# Side-chain swaps in a nanobody against an S4 domain protein

The site on this target, an RNA-binding S4 domain-containing protein from Hyphomicrobiales, mixes small nonpolar side chains and exposed backbone with charged groups, many of them arginines. A binder must cover the nonpolar surface while compensating any polar groups it strips of water.

Target sequence: MPGTPPPPAGAEPARQRLDKWLWFTRVVKTRSLAARLVTEGHVRVNSVRVETASKAVKPGDVVTVALERHVRVLKVLAGGERRGPAPEAQTLYEDLAPRPSPSAGADAESDADEADG

Starting nanobody: QVQLVESGGGSVQAGGSLRLSCAASGYTSSVIIMGWFRQAPGKEREGVAALVLIDDITYYADSVKGRFTVSLDNAKNTVYLQMNSLKPEDTALYYCAAARGSYVRWDRPSSYDYWGQGTQVTVSA

Here is the predicted structure of the unmutated complex.
Amino acid sequence: MPGTPPPPAGAEPARQRLDKWLWFTRVVKTRSLAARLVTEGHVRVNSVRVETASKAVKPGDVVTVALERHVRVLKVLAGGERRGPAPEAQTLYEDLAPRPSPSAGADAESDADEADG
Amino acid sequence: QVQLVESGGGSVQAGGSLRLSCAASGYTSSVIIMGWFRQAPGKEREGVAALVLIDDITYYADSVKGRFTVSLDNAKNTVYLQMNSLKPEDTALYYCAAARGSYVRWDRPSSYDYWGQGTQVTVSA
């Protein structure tokens, strides 16, 4: 037996609505923006356009978000339970070609730190 | 470790068309977006168009929307820029560029890791 079995992705709350996942990961500023981006066709999962905000994503899925001046390409690692601070949010995904983004924190237009009411 | 080779540049009269090609080789599986940039003499390099390789998501500068189309041929690992209704102000050295990052400002040269040598496009009145 493995000494520390990881939770299975399909047996835990690993499957999560795409709109919530985008909001919990801080990819978008608000839940309403997340849902709008999905329903307007700006989000793909595994290269397939998704227009249903409740589409479930799971670990291993690749999510692409096309914003007006930016694109994000993220591999799903887990679903979230809340929109936590940035370090917690970053545990939910993996950058497919990880490198420091020297200007991402300063001039990202989809600023992940803004809260939505 | 990614090589980009542009082709298809040349001279054309205003109103004409050209198709630029950018063949990518090497370790291309890490590339997420390819972009076209241009630089006219005495001007800054500017973003023209970009394509997310795993999707059909495209971006265009306002000055080329409706006239230029970026596309991908997966079988040839080649990105194209179809340029229609060309104007003298489109005259420039055109560069292909590729980016690996998960966050890419499509029109910012600093977002791109790999660059081609450029191909000249000249549009005469």
């Amino acid at each position: 037996m493995p000494g520390t079995p990881p939770p299975p992705a399909g047996a835990e709350p690993a499957r999560q609505r795409l709109d919530k996942w985008l909001w919990f990961t801080r990819v978008v500023k608000t839940r309403s923006l997340a849902a709008r981006l999905v329903t307007e066709g700006h989000v793909r999962v595994n290269s397939v356009r998704v227009e249903t905000a409740s589409k479930a994503v799971k670990p291993g899925d690749v999510v692409t978000v096309a914003l007006e001046r930016h694109v994000r390409v993220l591999k799903v690692l887990a679903g979230g339970e809340r929109r936590g601070p940035a370090p917690e949010a970053q545990t939910l995904y993996e950058d497919l070609a990880p490198r420091p983004s020297p200007s991402a924190g300063a001039d990202a237009e989809s600023d992940a730190d803004e809260a939505d009411g | 470790q990614v090589q980009l080779v542009e082709s298809g540049g040349g001279s054309v009269q205003a109103g004409g068309s050209l198709r630029l090609s950018c063949a990518a080789s090497g370790y291309t599986s890490s590339v997420i977006i390819m972009g076209w940039f241009r630089q006219a003499p005495g001007k800054e390099r500017e973003g023209v168009a970009a394509l997310v390789l795993i999707d059909d998501i495209t971006y265009y500068a306002d000055s080329v929307k409706g006239r230029f189309t970026v596309s991908l041929d997966n079988a040839k690992n080649t990105v194209y820029l179809q340029m229609n209704s060309l104007k003298p102000e489109d005259t420039a050295l055109y560069y292909c560029a590729a980016a690996r990052g998960s966050y890419v400002r499509w029109d910012r040269p600093s977002s791109y890791d790999y660059w081609g040598q450029g191909t000249q496009v000249t549009v005469s009145a």

All structures and outcomes here are computational predictions, with no binding measurements behind them. Each design makes one swap in the current lead, initially the starting nanobody. Residues are numbered sequentially along each chain, not by an antibody scheme.

## 1. D55L

With D55L in CDR2, the modelled interface improves. The aspartate lies against target R44 and T64 and hydrogen bonds to S47 and T64. Leucine gives up those bonds but spreads across target H42, V43, R44, T64 and A66, with a backbone hydrogen bond to R49. Binder I54 also shifts its backbone hydrogen bond from target S47 to R44.

Covering the nonpolar parts of this patch probably outweighs the lost polar contacts. The design becomes the current lead.

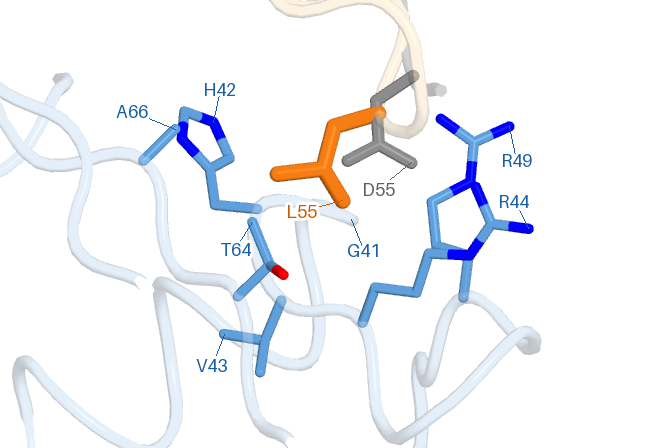
D55L near target H42, V43, R44 and T64, with the old binder laid onto the new pose (old side chain gray, new orange, target residues blue). Here and below, any dashes link polar atoms that lie close in one sampled model; some don't hold up in repeat predictions, and the text doesn't count them.

## 2. Y59T

The CDR2 swap Y59T is computed to be strongly unfavorable. Tyrosine hydrogen bonds to the backbone of target L67 and H70 and rests against E68, R69 and V71. The variant cannot be placed reliably, so its contacts are unknown, but threonine is probably too short to reach this loop. The binder keeps Y59.

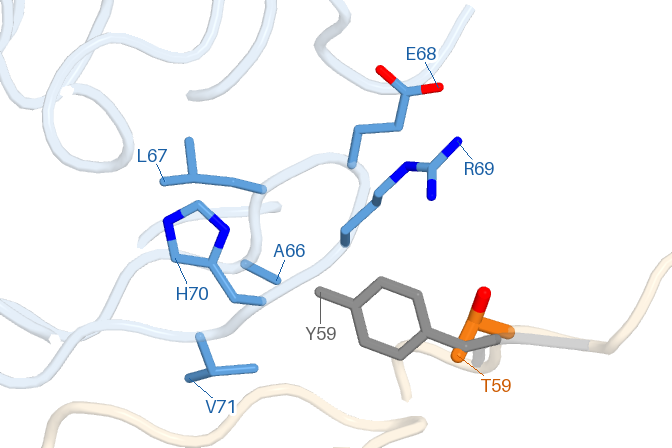
Y59T beside target L67 through V71, with the variant laid onto the earlier design's pose.

## 3. I54T

The design carrying I54T in CDR2 is predicted to bind more tightly. Isoleucine touches target R44 and T64 and hydrogen bonds to R44 through its backbone. Threonine leaves T64 but stays against R44 and hydrogen bonds to it. A small hydroxyl-bearing side chain plausibly suits the arginine better than a hydrocarbon does. I54T joins D55L in the current lead.

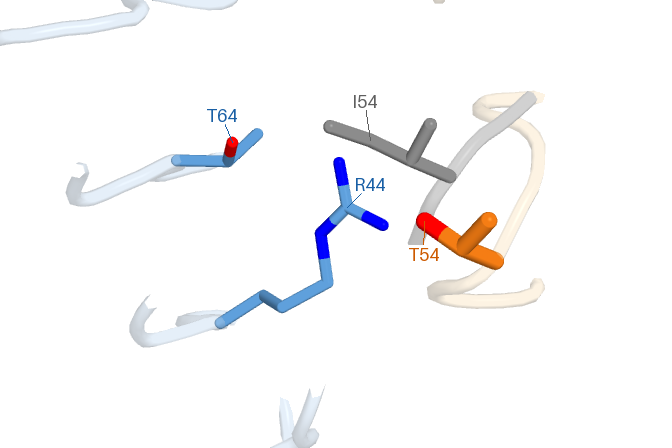
I54T with target R44 and T64.

## 4. V104L

V104L, in CDR3, underperforms in silico. Both residues form a main-chain hydrogen bond with target V71, and leucine adds nonpolar contact with it. The contacts do not explain the decline, although β-branched valine may better support the extended backbone that such pairing needs. Valine stays.

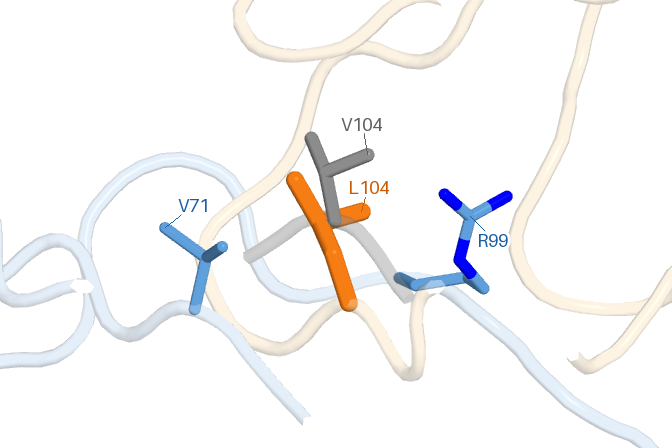
V104L with target V71 and R99.

## 5. S102H

S102H in CDR3 leaves the modelled interface about as good as before. Serine pairs its backbone with target V73 and hydrogen bonds to the backbone of L96. Histidine keeps the pairing, bonds to the backbone of target A97 instead, and reaches D95, R99 and P100. The broader contact brings no evident benefit, and the swap is not adopted.

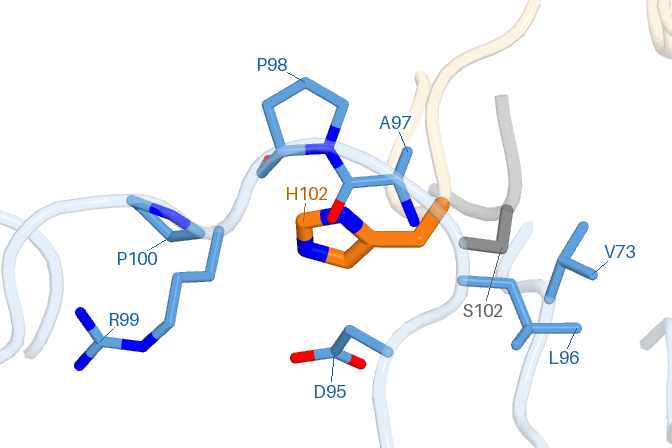
S102H with target V73 and D95 through P100.

## 6. L55F

On swapping L55F in CDR2, the modelled interface deteriorates sharply. Leucine covers target H42, V43 and R44 and has a backbone hydrogen bond to R49. Phenylalanine meets H42, R44 and T64 but loses V43 and the R49 bond. The rigid ring seems to fit poorly, suggesting that hydrophobicity alone is insufficient. Leucine is retained.

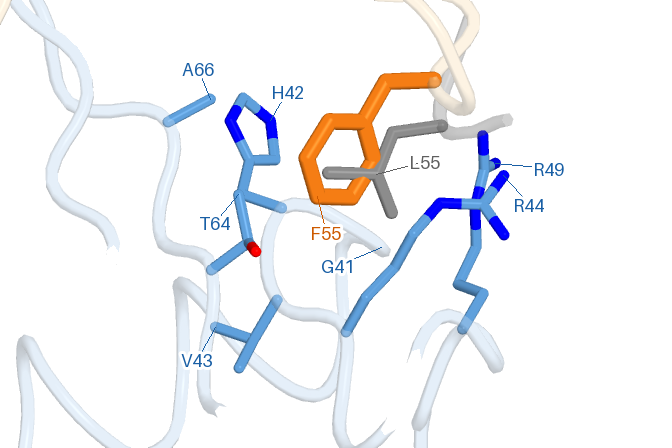
L55F among target H42, V43, R44, R49 and T64.

## 7. Y59R

Y59R in CDR2 is expected to hurt badly. Arginine keeps the hydrogen bond to the backbone of target L67 and exchanges the H70 bond for one to E68, but lacks tyrosine's contact with R69 and V71. Binder V52 picks up contact with target V71. A flexible cation apparently cannot replace the aromatic ring, particularly near target R69. The current lead stands.

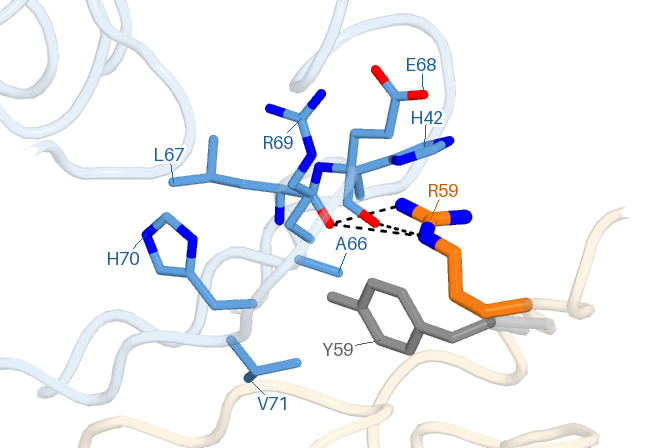
Y59R along target L67 through V71.

## 8. S111D

The CDR3 swap S111D outperforms the current lead in silico. Serine has no persistent target contact, and aspartate only grazes target R99. Elsewhere, binder I32, I33 and V52 gain contact with target V71, while binder Y59 loses it and binder S102 eases away from target V73.

Attraction to target R99 or the rearrangement around V71 may contribute, but the contacts do not settle the cause. S111D is carried forward.

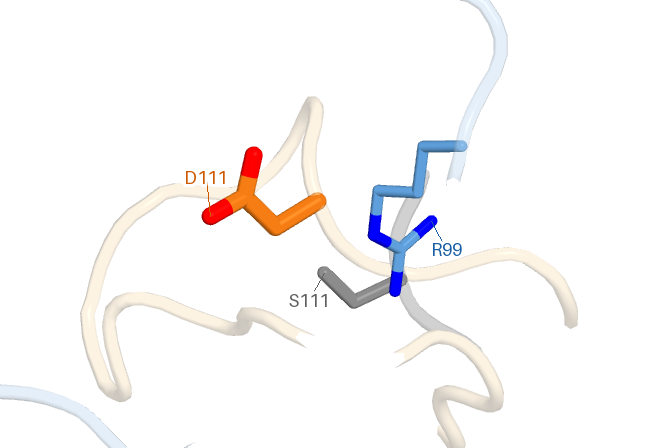
S111D with target R99.

## 9. Y103A

With Y103A in CDR3, the nanobody is predicted to bind more weakly. Tyrosine lies against target H70 and R72, and its backbone hydrogen bonds to R99. Alanine merely brushes target V71, R72 and R99, presumably leaving the ring's former surface unengaged. The swap is dropped.

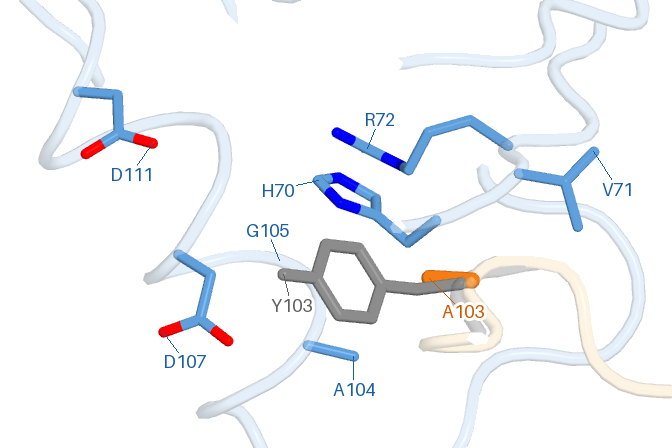
Y103A with target H70, V71 and R72.

## 10. I57V

I57V in CDR2 is computed to be roughly neutral. Both side chains touch target H42 and A66, and the variant adds a salt bridge between binder D56 and target R49. Isoleucine's extra carbon appears dispensable, but the current lead is unchanged.

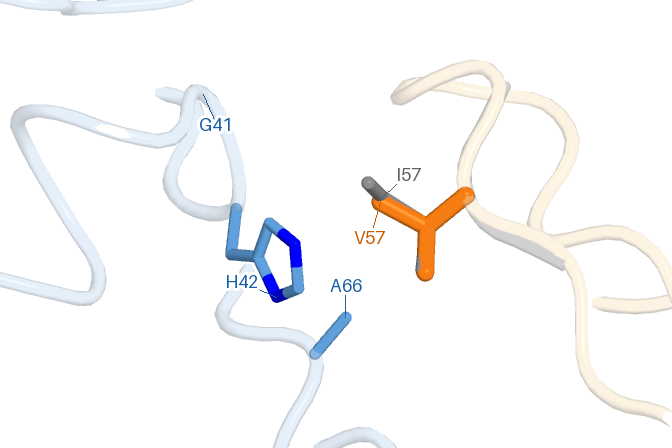
I57V with target G41, H42 and A66.

## 11. Y103D

The design with Y103D in CDR3 performs on a par with the current lead in silico. Where tyrosine rests on target H70 and R72, aspartate hydrogen bonds to H70 and forms a salt bridge with R72. Taken with the alanine result, this suggests that engaging the pair matters, whether through a ring or a carboxylate. Tyrosine remains.

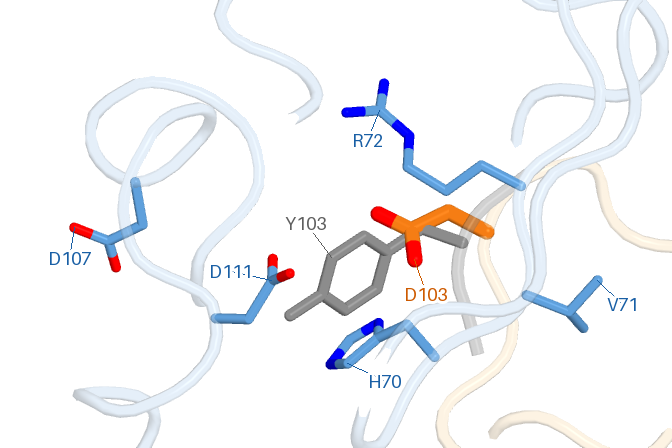
Y103D with target H70, V71 and R72.

## 12. L55D

L55D, which restores the starting CDR2 residue, underperforms by a wide margin in silico. Leucine now spans target H42, V43, R44, R49 and T64, whereas aspartate touches only R44. The salt bridge between binder D107 and target R69 also disappears. The result supports the inference that this patch favors nonpolar cover, and leucine is kept.

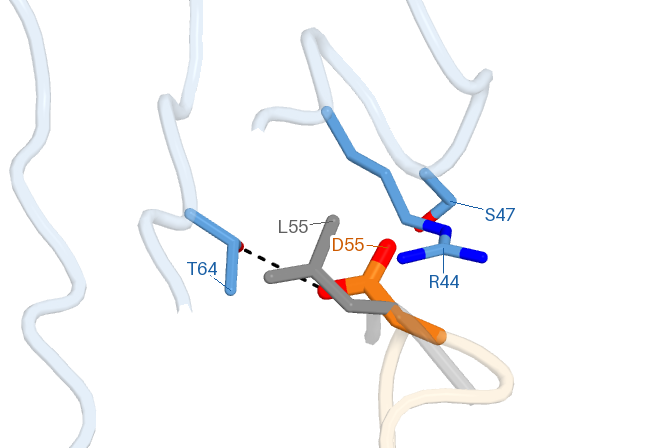
L55D with target R44, S47 and T64, the old binder laid onto the new pose.

## 13. L55F

L55F, now in a binder containing S111D, is again predicted to bind far more weakly. The ring contacts target V43, R44, T64 and A66 but forfeits leucine's contacts with H42 and R49. Binder T54 also loses its close contact with target R44, and binder I33 with target V71. Both phenylalanine designs lack the backbone bond to target R49, hinting that the bulk displaces CDR2. The swap is rejected.

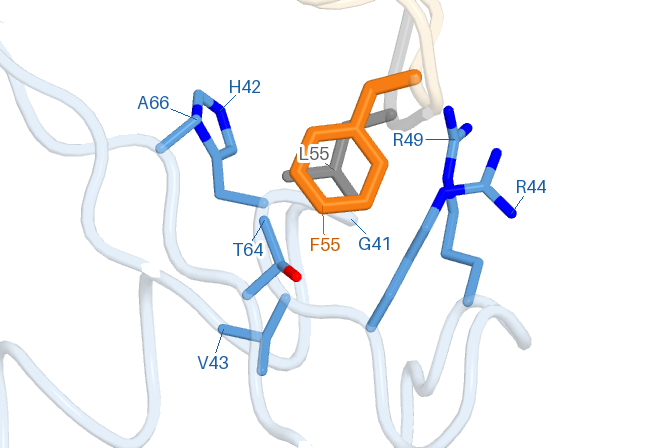
L55F among target H42, V43, R44, R49, T64 and A66.

## 14. I57P

I57P in CDR2 is computed to be unfavorable. Like isoleucine, proline touches target H42 and A66. Binder D56 gains a salt bridge to target R49, as it does with valine, but here binder L55 loses its backbone bond to that arginine. Proline's constrained backbone may distort the loop. Isoleucine stays.

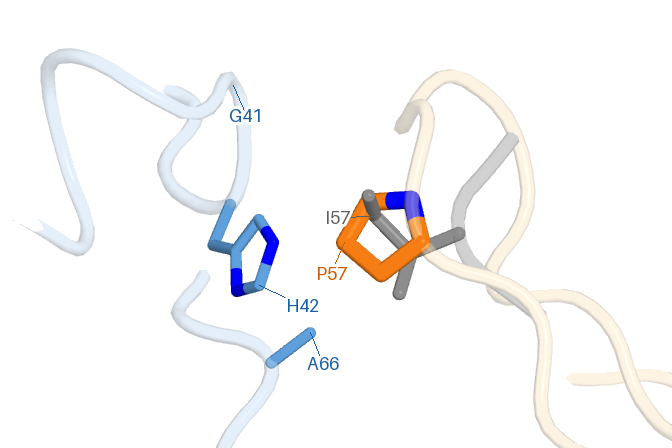
I57P with target G41, H42 and A66.

## 15. S102L

The CDR3 swap S102L is expected to hurt. In the current lead, serine pairs its backbone with target V73 and A97 and hydrogen bonds to D95. Leucine keeps the V73 pairing and contact with D95, L96 and A97, but loses the other hydrogen bonds. Since histidine is tolerated in an earlier lead, lost polarity is a likelier cause than size. Serine is retained.

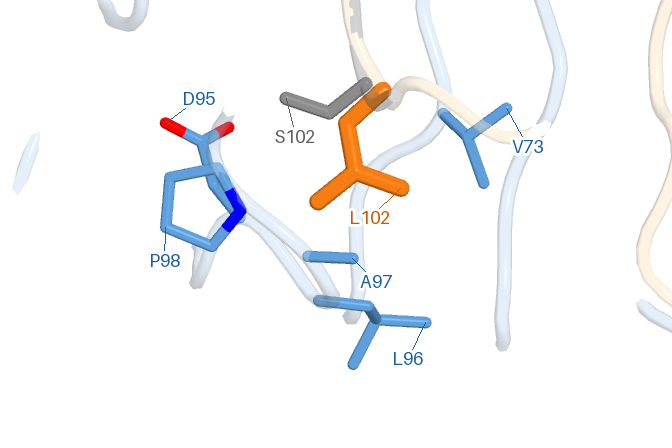
S102L with target V73, D95, L96 and A97.

## What the predictions favor

The best design combines I54T, D55L and S111D. It far outperforms the starting nanobody in silico, and its interface is predicted with moderate confidence.

Final sequence: QVQLVESGGGSVQAGGSLRLSCAASGYTSSVIIMGWFRQAPGKEREGVAALVLTLDITYYADSVKGRFTVSLDNAKNTVYLQMNSLKPEDTALYYCAAARGSYVRWDRPSDYDYWGQGTQVTVSA

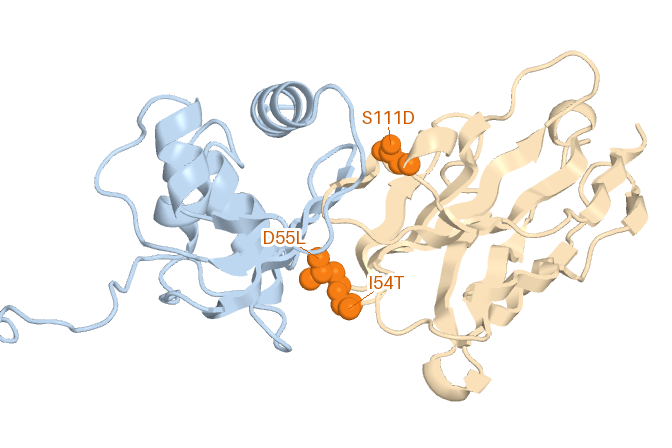
The final complex, with the target pale blue, the binder pale orange and side chains that differ from the start as orange spheres.

In CDR2, the predictions favor leucine at binder position 55 over target H42, V43, R44 and T64, with threonine at binder position 54 beside the arginine. Binder position 57 accepts isoleucine or valine, while position 59 favors tyrosine, which both covers and hydrogen bonds to the target's L67 to H70 segment.

In CDR3, binder S102, V104 and W106 pair through their backbones with target V73, V71 and R69, and binder D107 forms a salt bridge with target R69. The favored binder side chains are a hydrogen-bonding one at 102, tyrosine or aspartate at 103, valine at 104 and aspartate at the peripheral position 111.

The predictions argue against aspartate or phenylalanine at binder position 55 and threonine or arginine at 59 most strongly. They also disfavor proline at 57, leucine at 102 or 104, and alanine at 103.